# Fitting a nanobody to an acidic patch on a cupin protein

A tyrosine stands out on one loop of a cupin domain-containing protein from Natrinema, offering an aromatic ring amid aspartates and glutamates. That patch is the site for this nanobody.

Target sequence: MTEPLVRRDDEIEYEPVEAADGLEKGVLIADDHGAPNFAIRRFVLAAGGEVPKHTNDVEHEQYVLAGEYTVGIGDEEHDVEAGDSLLIPAGTVHWYRNEGDEPGAFICAVPNGNDEIELLE

Starting nanobody: QVQLVESGGGLVQPGRSLRLSCAASGYTLSSYTIAWYRQAPGKQRELVASIFASGSTKYADSVKGRFTISRDNGKNTVYLQMNSLKPEDTAVYYCNVGALRYWGQGTQVTVSS

Structure prediction before any mutation:
């Protein structure tokens, strides 16, 4: 159950996120791999992509890997770029928009449990 | 091994058309955003067009109305139809799978009289 694991980059399969446009999700390490407490995912937000306003029941910790894009968190908008870190508290309304010409990408860590997207629109 | 292969480039006169193809082996493209970029000598690489998994498309302003990106999932191929070509469209055109950070080797398009 607690065996060490390395997953190689070419083992990761990406799926489009149905609630969004231009967002693909790759699960890197999660409970299916034996991780008991939280999951790490990589998301890619294509140029012109967007994620509508939503909430999640768990907090999200994010690190921007590439690109520049806009994140709405609560009542504020933030332009983020590679190297930035974000905290999105549980239940906080947030959204994403990439109006640039390059893909954005970020790591997202979430606790195990309910991380389903609850759309507000 | 994943490979992306661009084809369909060439030398054409202004006003003519070309159709570029981006074919993948080792991966199914239908779930990914696929983009075409181009790079002219001495210039930065620029986005030309992209197509999302949903089928939604985006275009650079310089090519809107002239270029069309499309996807044929049955052939695992993405196309760029380039109409009304101009000398300023001269570049190496690259196809890209953004989520996987894969790039093809490029295909040369030259528009000259």

The structures and binding effects described here are computational estimates, which only experiments could confirm. Residues are numbered sequentially along each chain, without an antibody numbering scheme. Each step makes replacements in the template, the best nanobody so far, and is judged against it.

## The CDR loops around target Tyr14 and Gly22

What happens on changing lysine 58 to histidine in CDR2 and leucine 100 to lysine in CDR3? Predicted affinity rises, and both replacements enter the template. Like the leucine, Lys100 lies against target Tyr14, but its amine also hydrogen-bonds to the backbone of target Asp10 and Ile12. His58 adds target Ala47 to the old Gly48 contact, and binder Tyr32 gains a hydrogen bond to target Glu13. Lysine seems well suited to an acidic patch, though neither replacement can be credited alone.

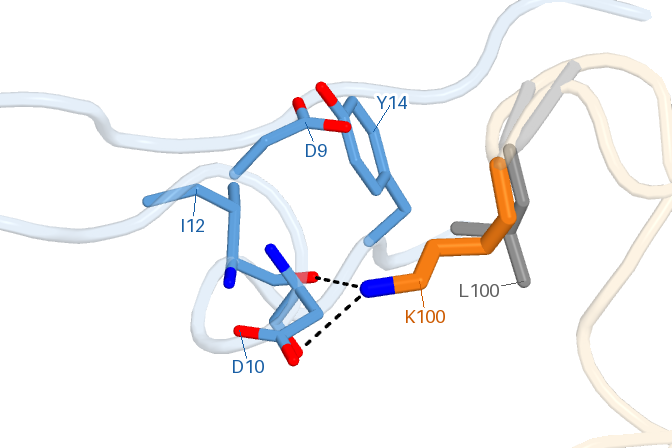
Leucine 100 to lysine beside target Asp9, Asp10, Ile12 and Tyr14, with the old side chain gray, the new one orange and target residues blue. Only one of the repeated predictions is pictured each time, with dashes for its possible hydrogen bonds; only those that persist from model to model count as bonds in the text.

How does the nanobody respond to changing phenylalanine 52 to glutamine in CDR2? Predicted affinity falls sharply, and no reliable binding pose emerges. The ring lay across target Asp21, Gly22, Ala46, Gly48 and Gly49. A flexible, polar amide may be a poor match for a surface made largely of glycine and alanine.

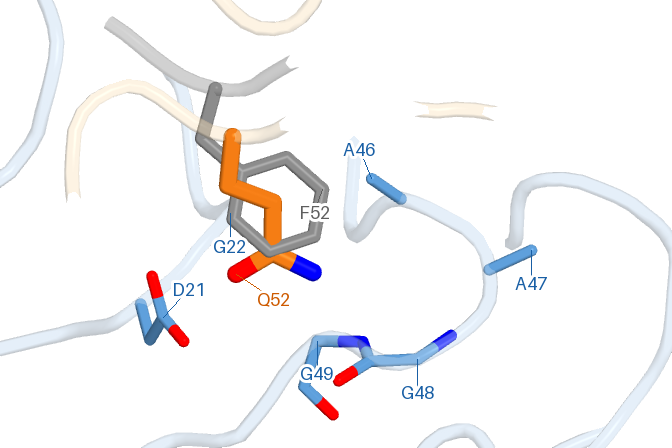
Phenylalanine 52 to glutamine near target Asp21, Gly22, Ala46 and Gly48.

What about its neighbor, changing alanine 53 to serine? Predicted affinity is essentially unchanged, so the template keeps alanine. Both small side chains rest against target Pro16, and the added hydroxyl finds no partner.

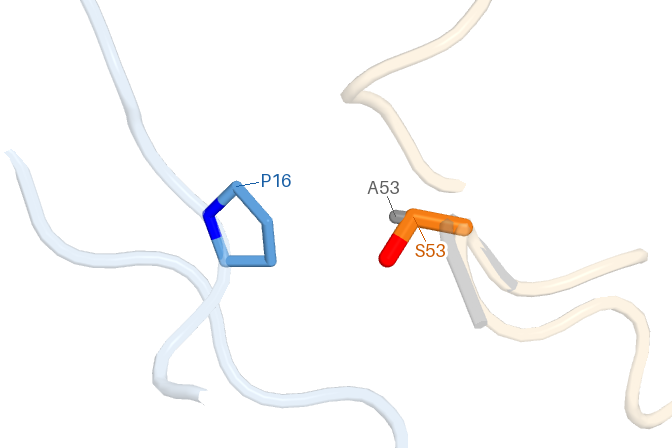
Alanine 53 to serine beside target Pro16.

In CDR1, what comes of changing tyrosine 32 to arginine? The result is a steep fall in predicted affinity, with the binder's placement left uncertain. Tyrosine hydrogen-bonded to target Glu13 and leaned on Tyr14. Positive charge looks attractive among these acids, but in this template it evidently does not make up for the tyrosine.

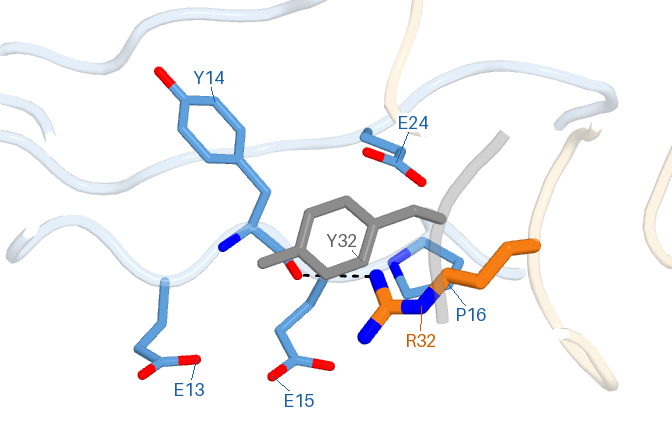
Tyrosine 32 to arginine near target Glu13, Tyr14 and Glu15.

Suppose we change tyrosine 32 to leucine and, in CDR3, arginine 101 to glycine? Predicted affinity falls a long way. Leu32 touches target Tyr14 and Glu24 but cannot hydrogen-bond to Glu13. Glycine gives up the arginine's salt bridge to target Asp9, and binder Lys100 loses its bond to the Asp10 backbone. Any of these polar losses could contribute.

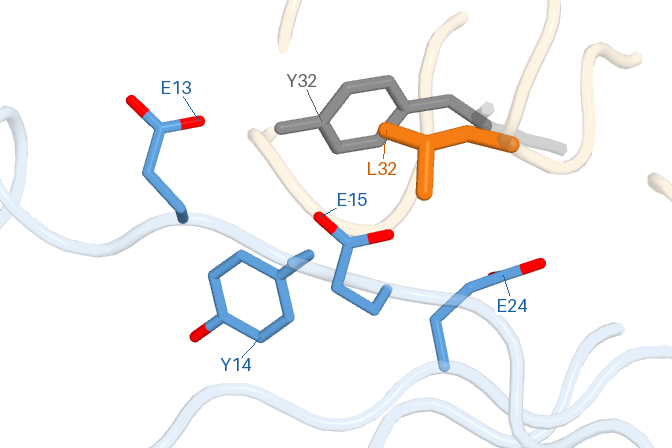
Tyrosine 32 to leucine near target Glu13, Tyr14 and Glu24.

What if tyrosine 32 to arginine is paired with lysine 100 to histidine? Predicted affinity falls heavily. Arg32 reaches target Pro16, forms a salt bridge with Glu15 and bonds to the Tyr14 backbone. His100, however, trades the lysine's contacts for one with target Pro103, while binder Thr33 loses its side-chain bond to target Glu24 and its contact with Ala46. The new bridge appears to come at a cost elsewhere.

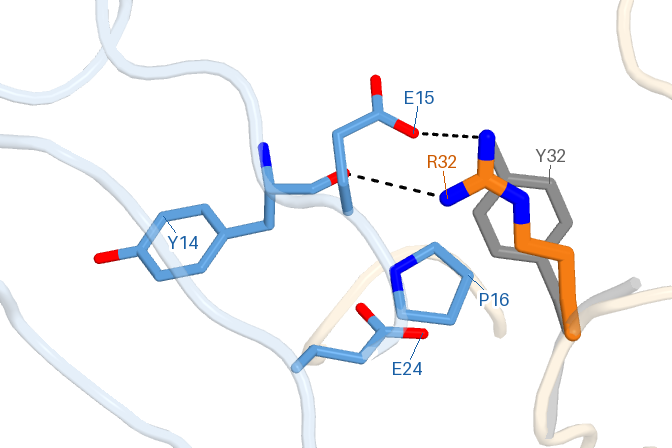
Tyrosine 32 to arginine near target Tyr14, Glu15 and Pro16, with the old binder laid onto the new pose.

How do tyrosine 32 to leucine and phenylalanine 52 to leucine fare together? They bring a large fall in predicted affinity. Leu32 meets target Glu24 in place of Glu13 and Tyr14, and Leu52 keeps Asp21, Gly22 and Ala46 but not Gly48 or Gly49. Binder His58 gains a hydrogen bond to target Asp101, but Lys100 loses one to the Asp10 backbone, and Ala53 leaves target Pro16. The cost cannot be assigned to either leucine.

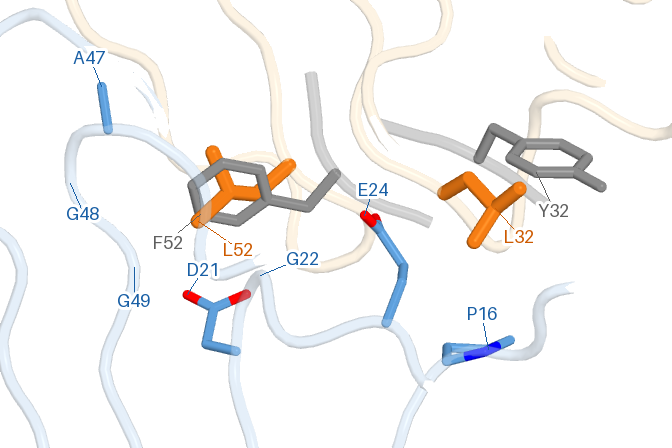
Phenylalanine 52 to leucine and tyrosine 32 to leucine near target Pro16, Asp21, Gly22 and Glu24.

What follows from changing threonine 33 to serine in CDR1 and alanine 53 to phenylalanine? Predicted affinity falls steeply, and the complex cannot be modelled with confidence. Thr33 held target Glu24 through both backbone and side chain, bonds that serine could in principle keep. A ring may crowd target Pro16 where alanine fitted, although the pair leaves that unproven.

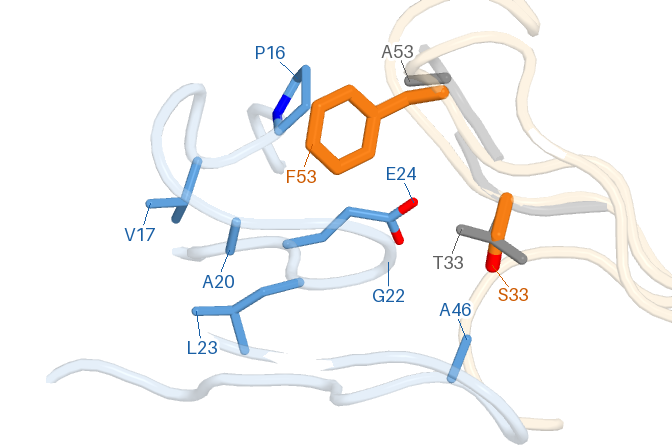
Alanine 53 to phenylalanine and threonine 33 to serine near target Pro16, Glu24 and Ala46, with the variant laid onto the earlier design's pose.

Within CDR2, what of phenylalanine 52 to tryptophan with serine 54 to isoleucine? There is a large fall in predicted affinity and no dependable pose. Isoleucine cannot reproduce the serine's hydrogen bond to target Asp21, and tryptophan may be too bulky beside target Gly22.

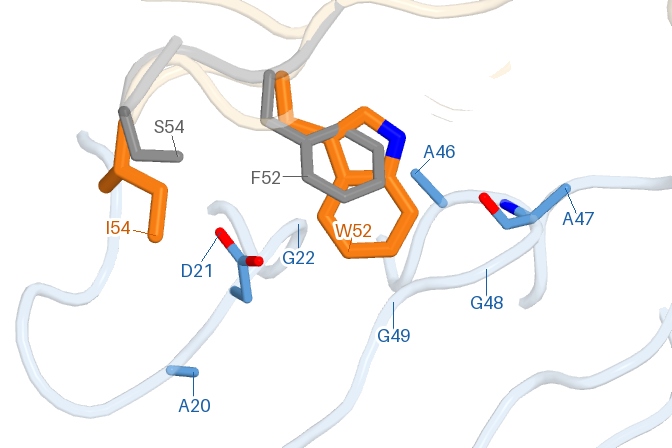
Phenylalanine 52 to tryptophan and serine 54 to isoleucine near target Asp21, Gly22 and Ala46, with the variant laid onto the earlier design's pose.

What is the effect of serine 31 to glycine in CDR1 with arginine 101 to methionine? Predicted affinity falls sharply, leaving the binding mode in doubt. Ser31 only grazed target Pro16 and Glu24, whereas Arg101 paired with target Asp9, despite lying near the positive Arg42. The lost salt bridge is a plausible cause, though glycine could also loosen CDR1.

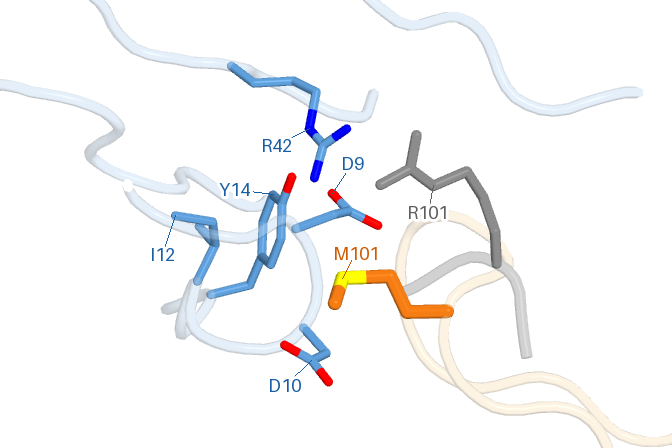
Arginine 101 to methionine near target Asp9, Asp10 and Arg42.

How does CDR1 respond to tyrosine 32 to phenylalanine and isoleucine 34 to valine? Predicted affinity falls substantially. Phe32 touches target Tyr14 and Glu24 but lacks the hydroxyl for Glu13, and neither residue at 34 steadily meets the target. In CDR2, Ser56 loses its bond to target Asp21, Phe52 leaves Ala46 and His58 leaves Ala47. Even conservative replacements seem able to disturb a neighboring loop.

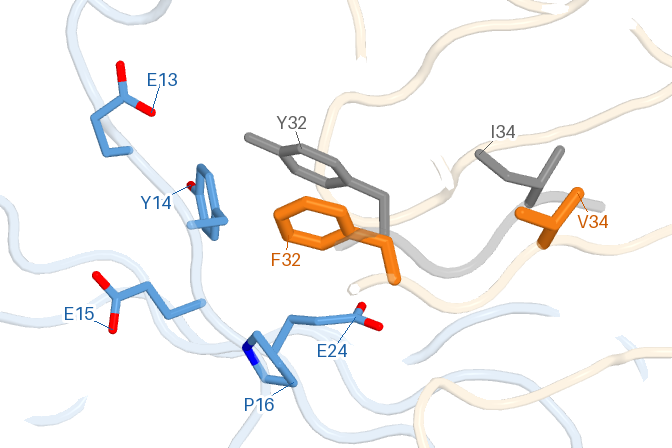
Tyrosine 32 to phenylalanine and isoleucine 34 to valine near target Glu13, Tyr14 and Glu24.

And what does phenylalanine 52 to valine do? Predicted affinity rises, so Val52 joins the template. Of the ring's broad footprint, valine keeps only target Gly22. Binder His58 leaves target Gly48 and hydrogen-bonds to Asp101, while Thr33 slips off Ala46. A compact, branched side chain may let the loop settle differently, but the contacts alone do not explain the gain.

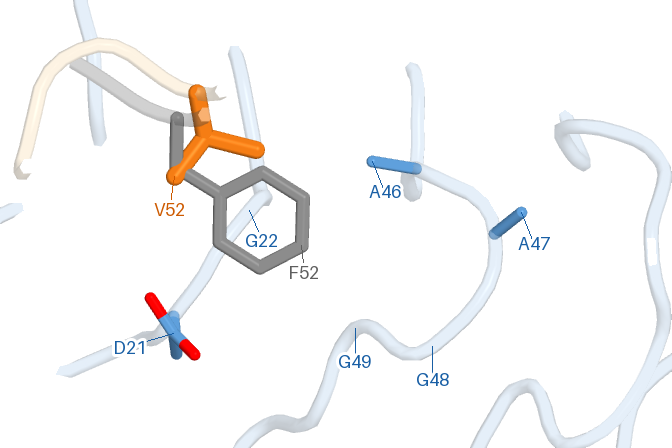
Phenylalanine 52 to valine near target Asp21, Gly22, Ala46 and Gly48.

## Around the target's Asp10 to Glu15 stretch

Near the start of CDR1, what happens with tyrosine 27 to threonine? Predicted affinity falls markedly. In this template Tyr27 hydrogen-bonds to target Glu13, while threonine makes no lasting contact. It also has a hydroxyl, but probably lacks the reach.

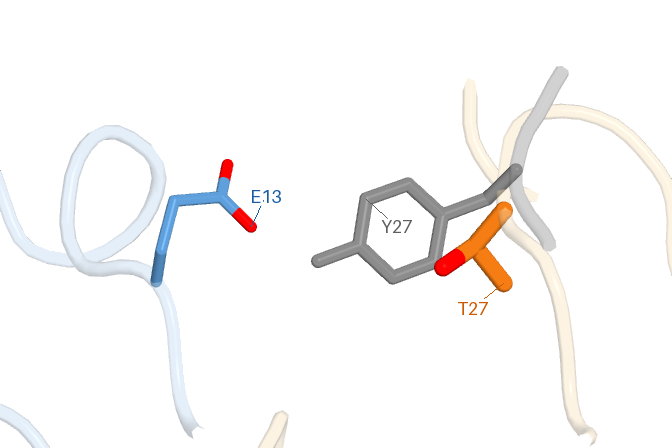
Tyrosine 27 to threonine near target Glu13.

What if we change histidine 58 to tyrosine and lysine 100 to tyrosine? A large fall in predicted affinity follows. Tyr58 still touches target Ala47 and Asp101 but loses the hydrogen bond to the latter. Tyr100 lies on target Glu13 and Tyr14, bonding to the Tyr14 backbone instead of Asp10 and Ile12. Binder Tyr32 also loses its bond to target Glu13. The added rings apparently cannot repay the lost polar contacts.

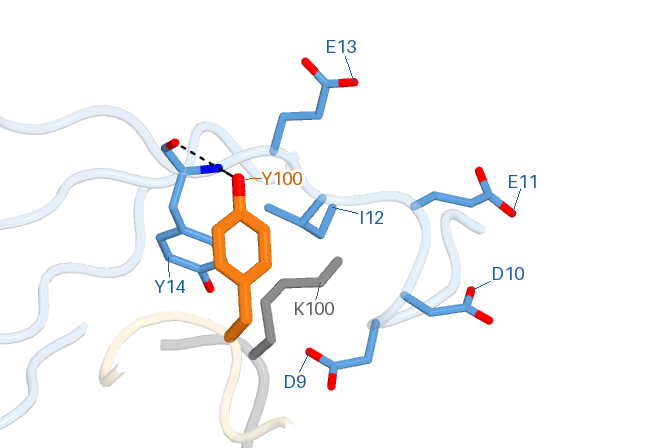
Lysine 100 to tyrosine near target Asp10, Ile12, Glu13 and Tyr14.

How does tyrosine 32 to arginine fare alongside glycine 98 to glutamate in CDR3? Predicted affinity rises, and the template takes both. Arg32 gives up target Glu13 and the packing on Tyr14, keeps a bond to the Tyr14 backbone and forms a salt bridge with Glu15. Glu98 rests on target Val44 and Pro103, where glycine made no steady contact, and binder Ala99 now touches target Glu24. Since arginine fared poorly before, its value seems to depend on context, perhaps Glu98, Val52 or both.

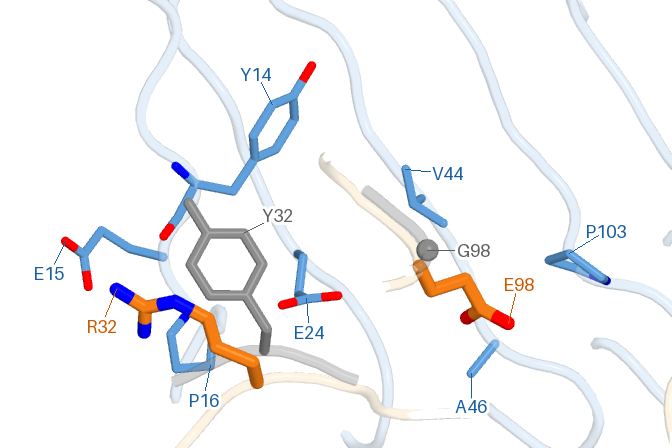
Tyrosine 32 to arginine and glycine 98 to glutamate near target Tyr14, Glu15, Val44 and Pro103.

## Target Asp21, Glu24 and the edges of the site

Back in CDR2, what comes of valine 52 to alanine with serine 56 to aspartate? Predicted affinity falls steeply, with no trustworthy pose. Ser56 hydrogen-bonded to target Asp21, which would probably repel an aspartate. Alanine may also be too short to preserve valine's contact with target Gly22.

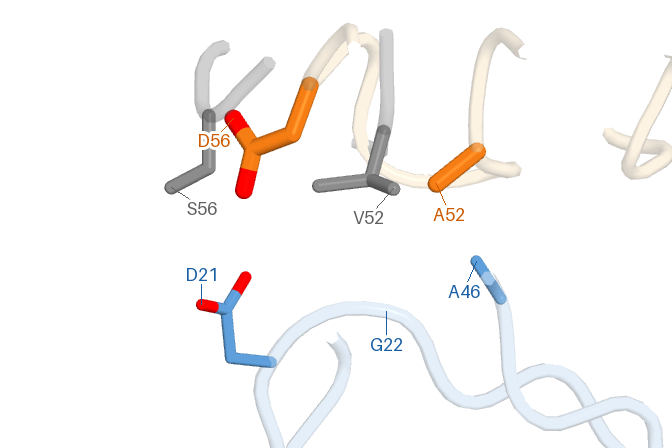
Valine 52 to alanine and serine 56 to aspartate near target Asp21, Gly22 and Ala46.

At the end of CDR3, what does tyrosine 102 to arginine bring? Predicted affinity falls a long way. The tyrosine hydrogen-bonded to target Asp10, which arginine merely brushes. Binder Lys100 gains a salt bridge to target Glu102 and Ala99 reaches Val44 and Pro103, but Ala99 leaves Tyr14, Glu98 leaves Pro103 and Ala53 leaves Pro16. Opposite charge, it seems, is no substitute for a well-placed hydroxyl.

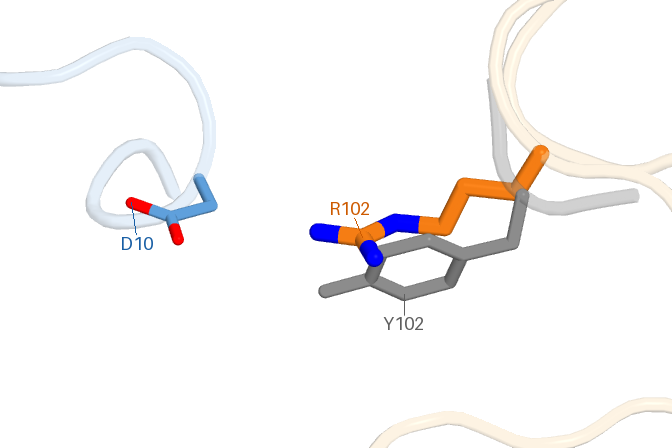
Tyrosine 102 to arginine beside target Asp10.

What happens at the end of CDR2, with tyrosine 59 to isoleucine? Predicted affinity holds about level, and the template stays as it is. Both side chains only skim target Asp101, so this position probably contributes little. A new backbone hydrogen bond from binder Asp61 to that aspartate brings no evident gain.

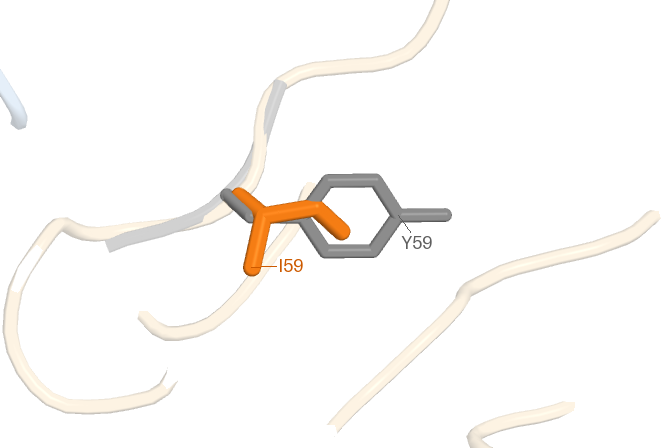
Tyrosine 59 to isoleucine, with no target residue close enough to be drawn.

What results from threonine 33 to aspartate with lysine 100 to histidine? Predicted affinity falls. Asp33 keeps the backbone bond to target Glu24 but exchanges threonine's side-chain bond for a close like charge, and binder Ala99 leaves that glutamate. His100 bonds to target Asp9 and the Ile12 backbone and still touches Tyr14, but lacks the bond and salt bridge that lysine makes with Asp10 in this template. Both replacements plausibly worsen the charge match.

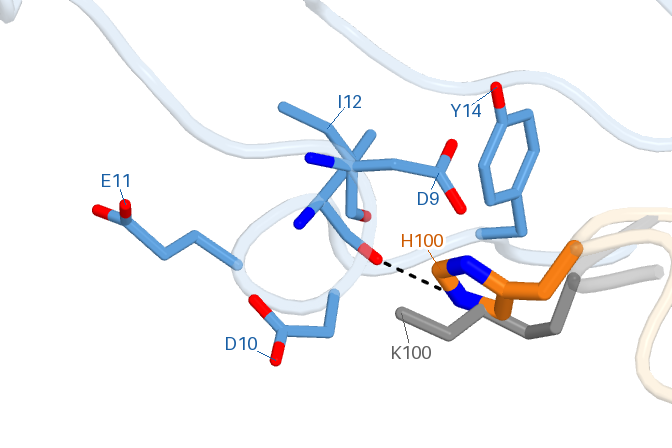
Lysine 100 to histidine near target Asp9, Asp10, Ile12 and Tyr14.

## What this target wants from a binder

The best design overall carries Arg32, Val52, His58, Glu98 and Lys100. Its predicted affinity is far above that of the starting nanobody, and its interface is modelled with confidence.

Final nanobody: QVQLVESGGGLVQPGRSLRLSCAASGYTLSSRTIAWYRQAPGKQRELVASIVASGSTHYADSVKGRFTISRDNGKNTVYLQMNSLKPEDTAVYYCNVEAKRYWGQGTQVTVSS

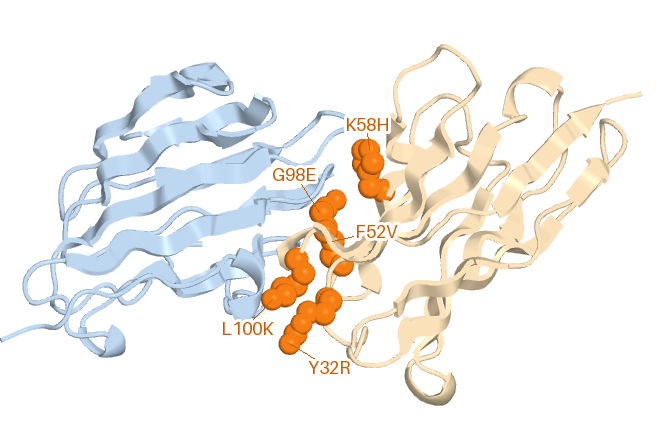
The whole final complex, with the target pale blue, the binder pale orange and the side chains that differ from the start as orange spheres.

The predictions favor a CDR3 that answers the target's acids precisely: Lys100 lying along target Tyr14 to reach Asp10 and Ile12, Arg101 paired with Asp9, and Tyr102 offering its hydroxyl to Asp10. Binder Ala99 bonds through its backbone to target Arg42. In CDR1, they favor Thr33 against target Glu24 and a long tyrosine at 27. Arg32 facing target Glu15 is favored only in the company of Val52 and Glu98, the latter resting on target Val44 and Pro103.

In CDR2, the models prefer compact side chains: valine at 52 over target Gly22, alanine or serine at 53 against Pro16, and serines at 54 and 56 for Asp21. His58 supplies a hydrogen bond to target Asp101.

The predictions argue against glutamine at 52, threonine at 27 and arginine at 102. Less firmly, because these replacements came in pairs, they discourage acids facing target Asp21 or Glu24, extra bulk at 52 to 54, purely hydrophobic residues at 32, and loss of the positive charges at 100 and 101.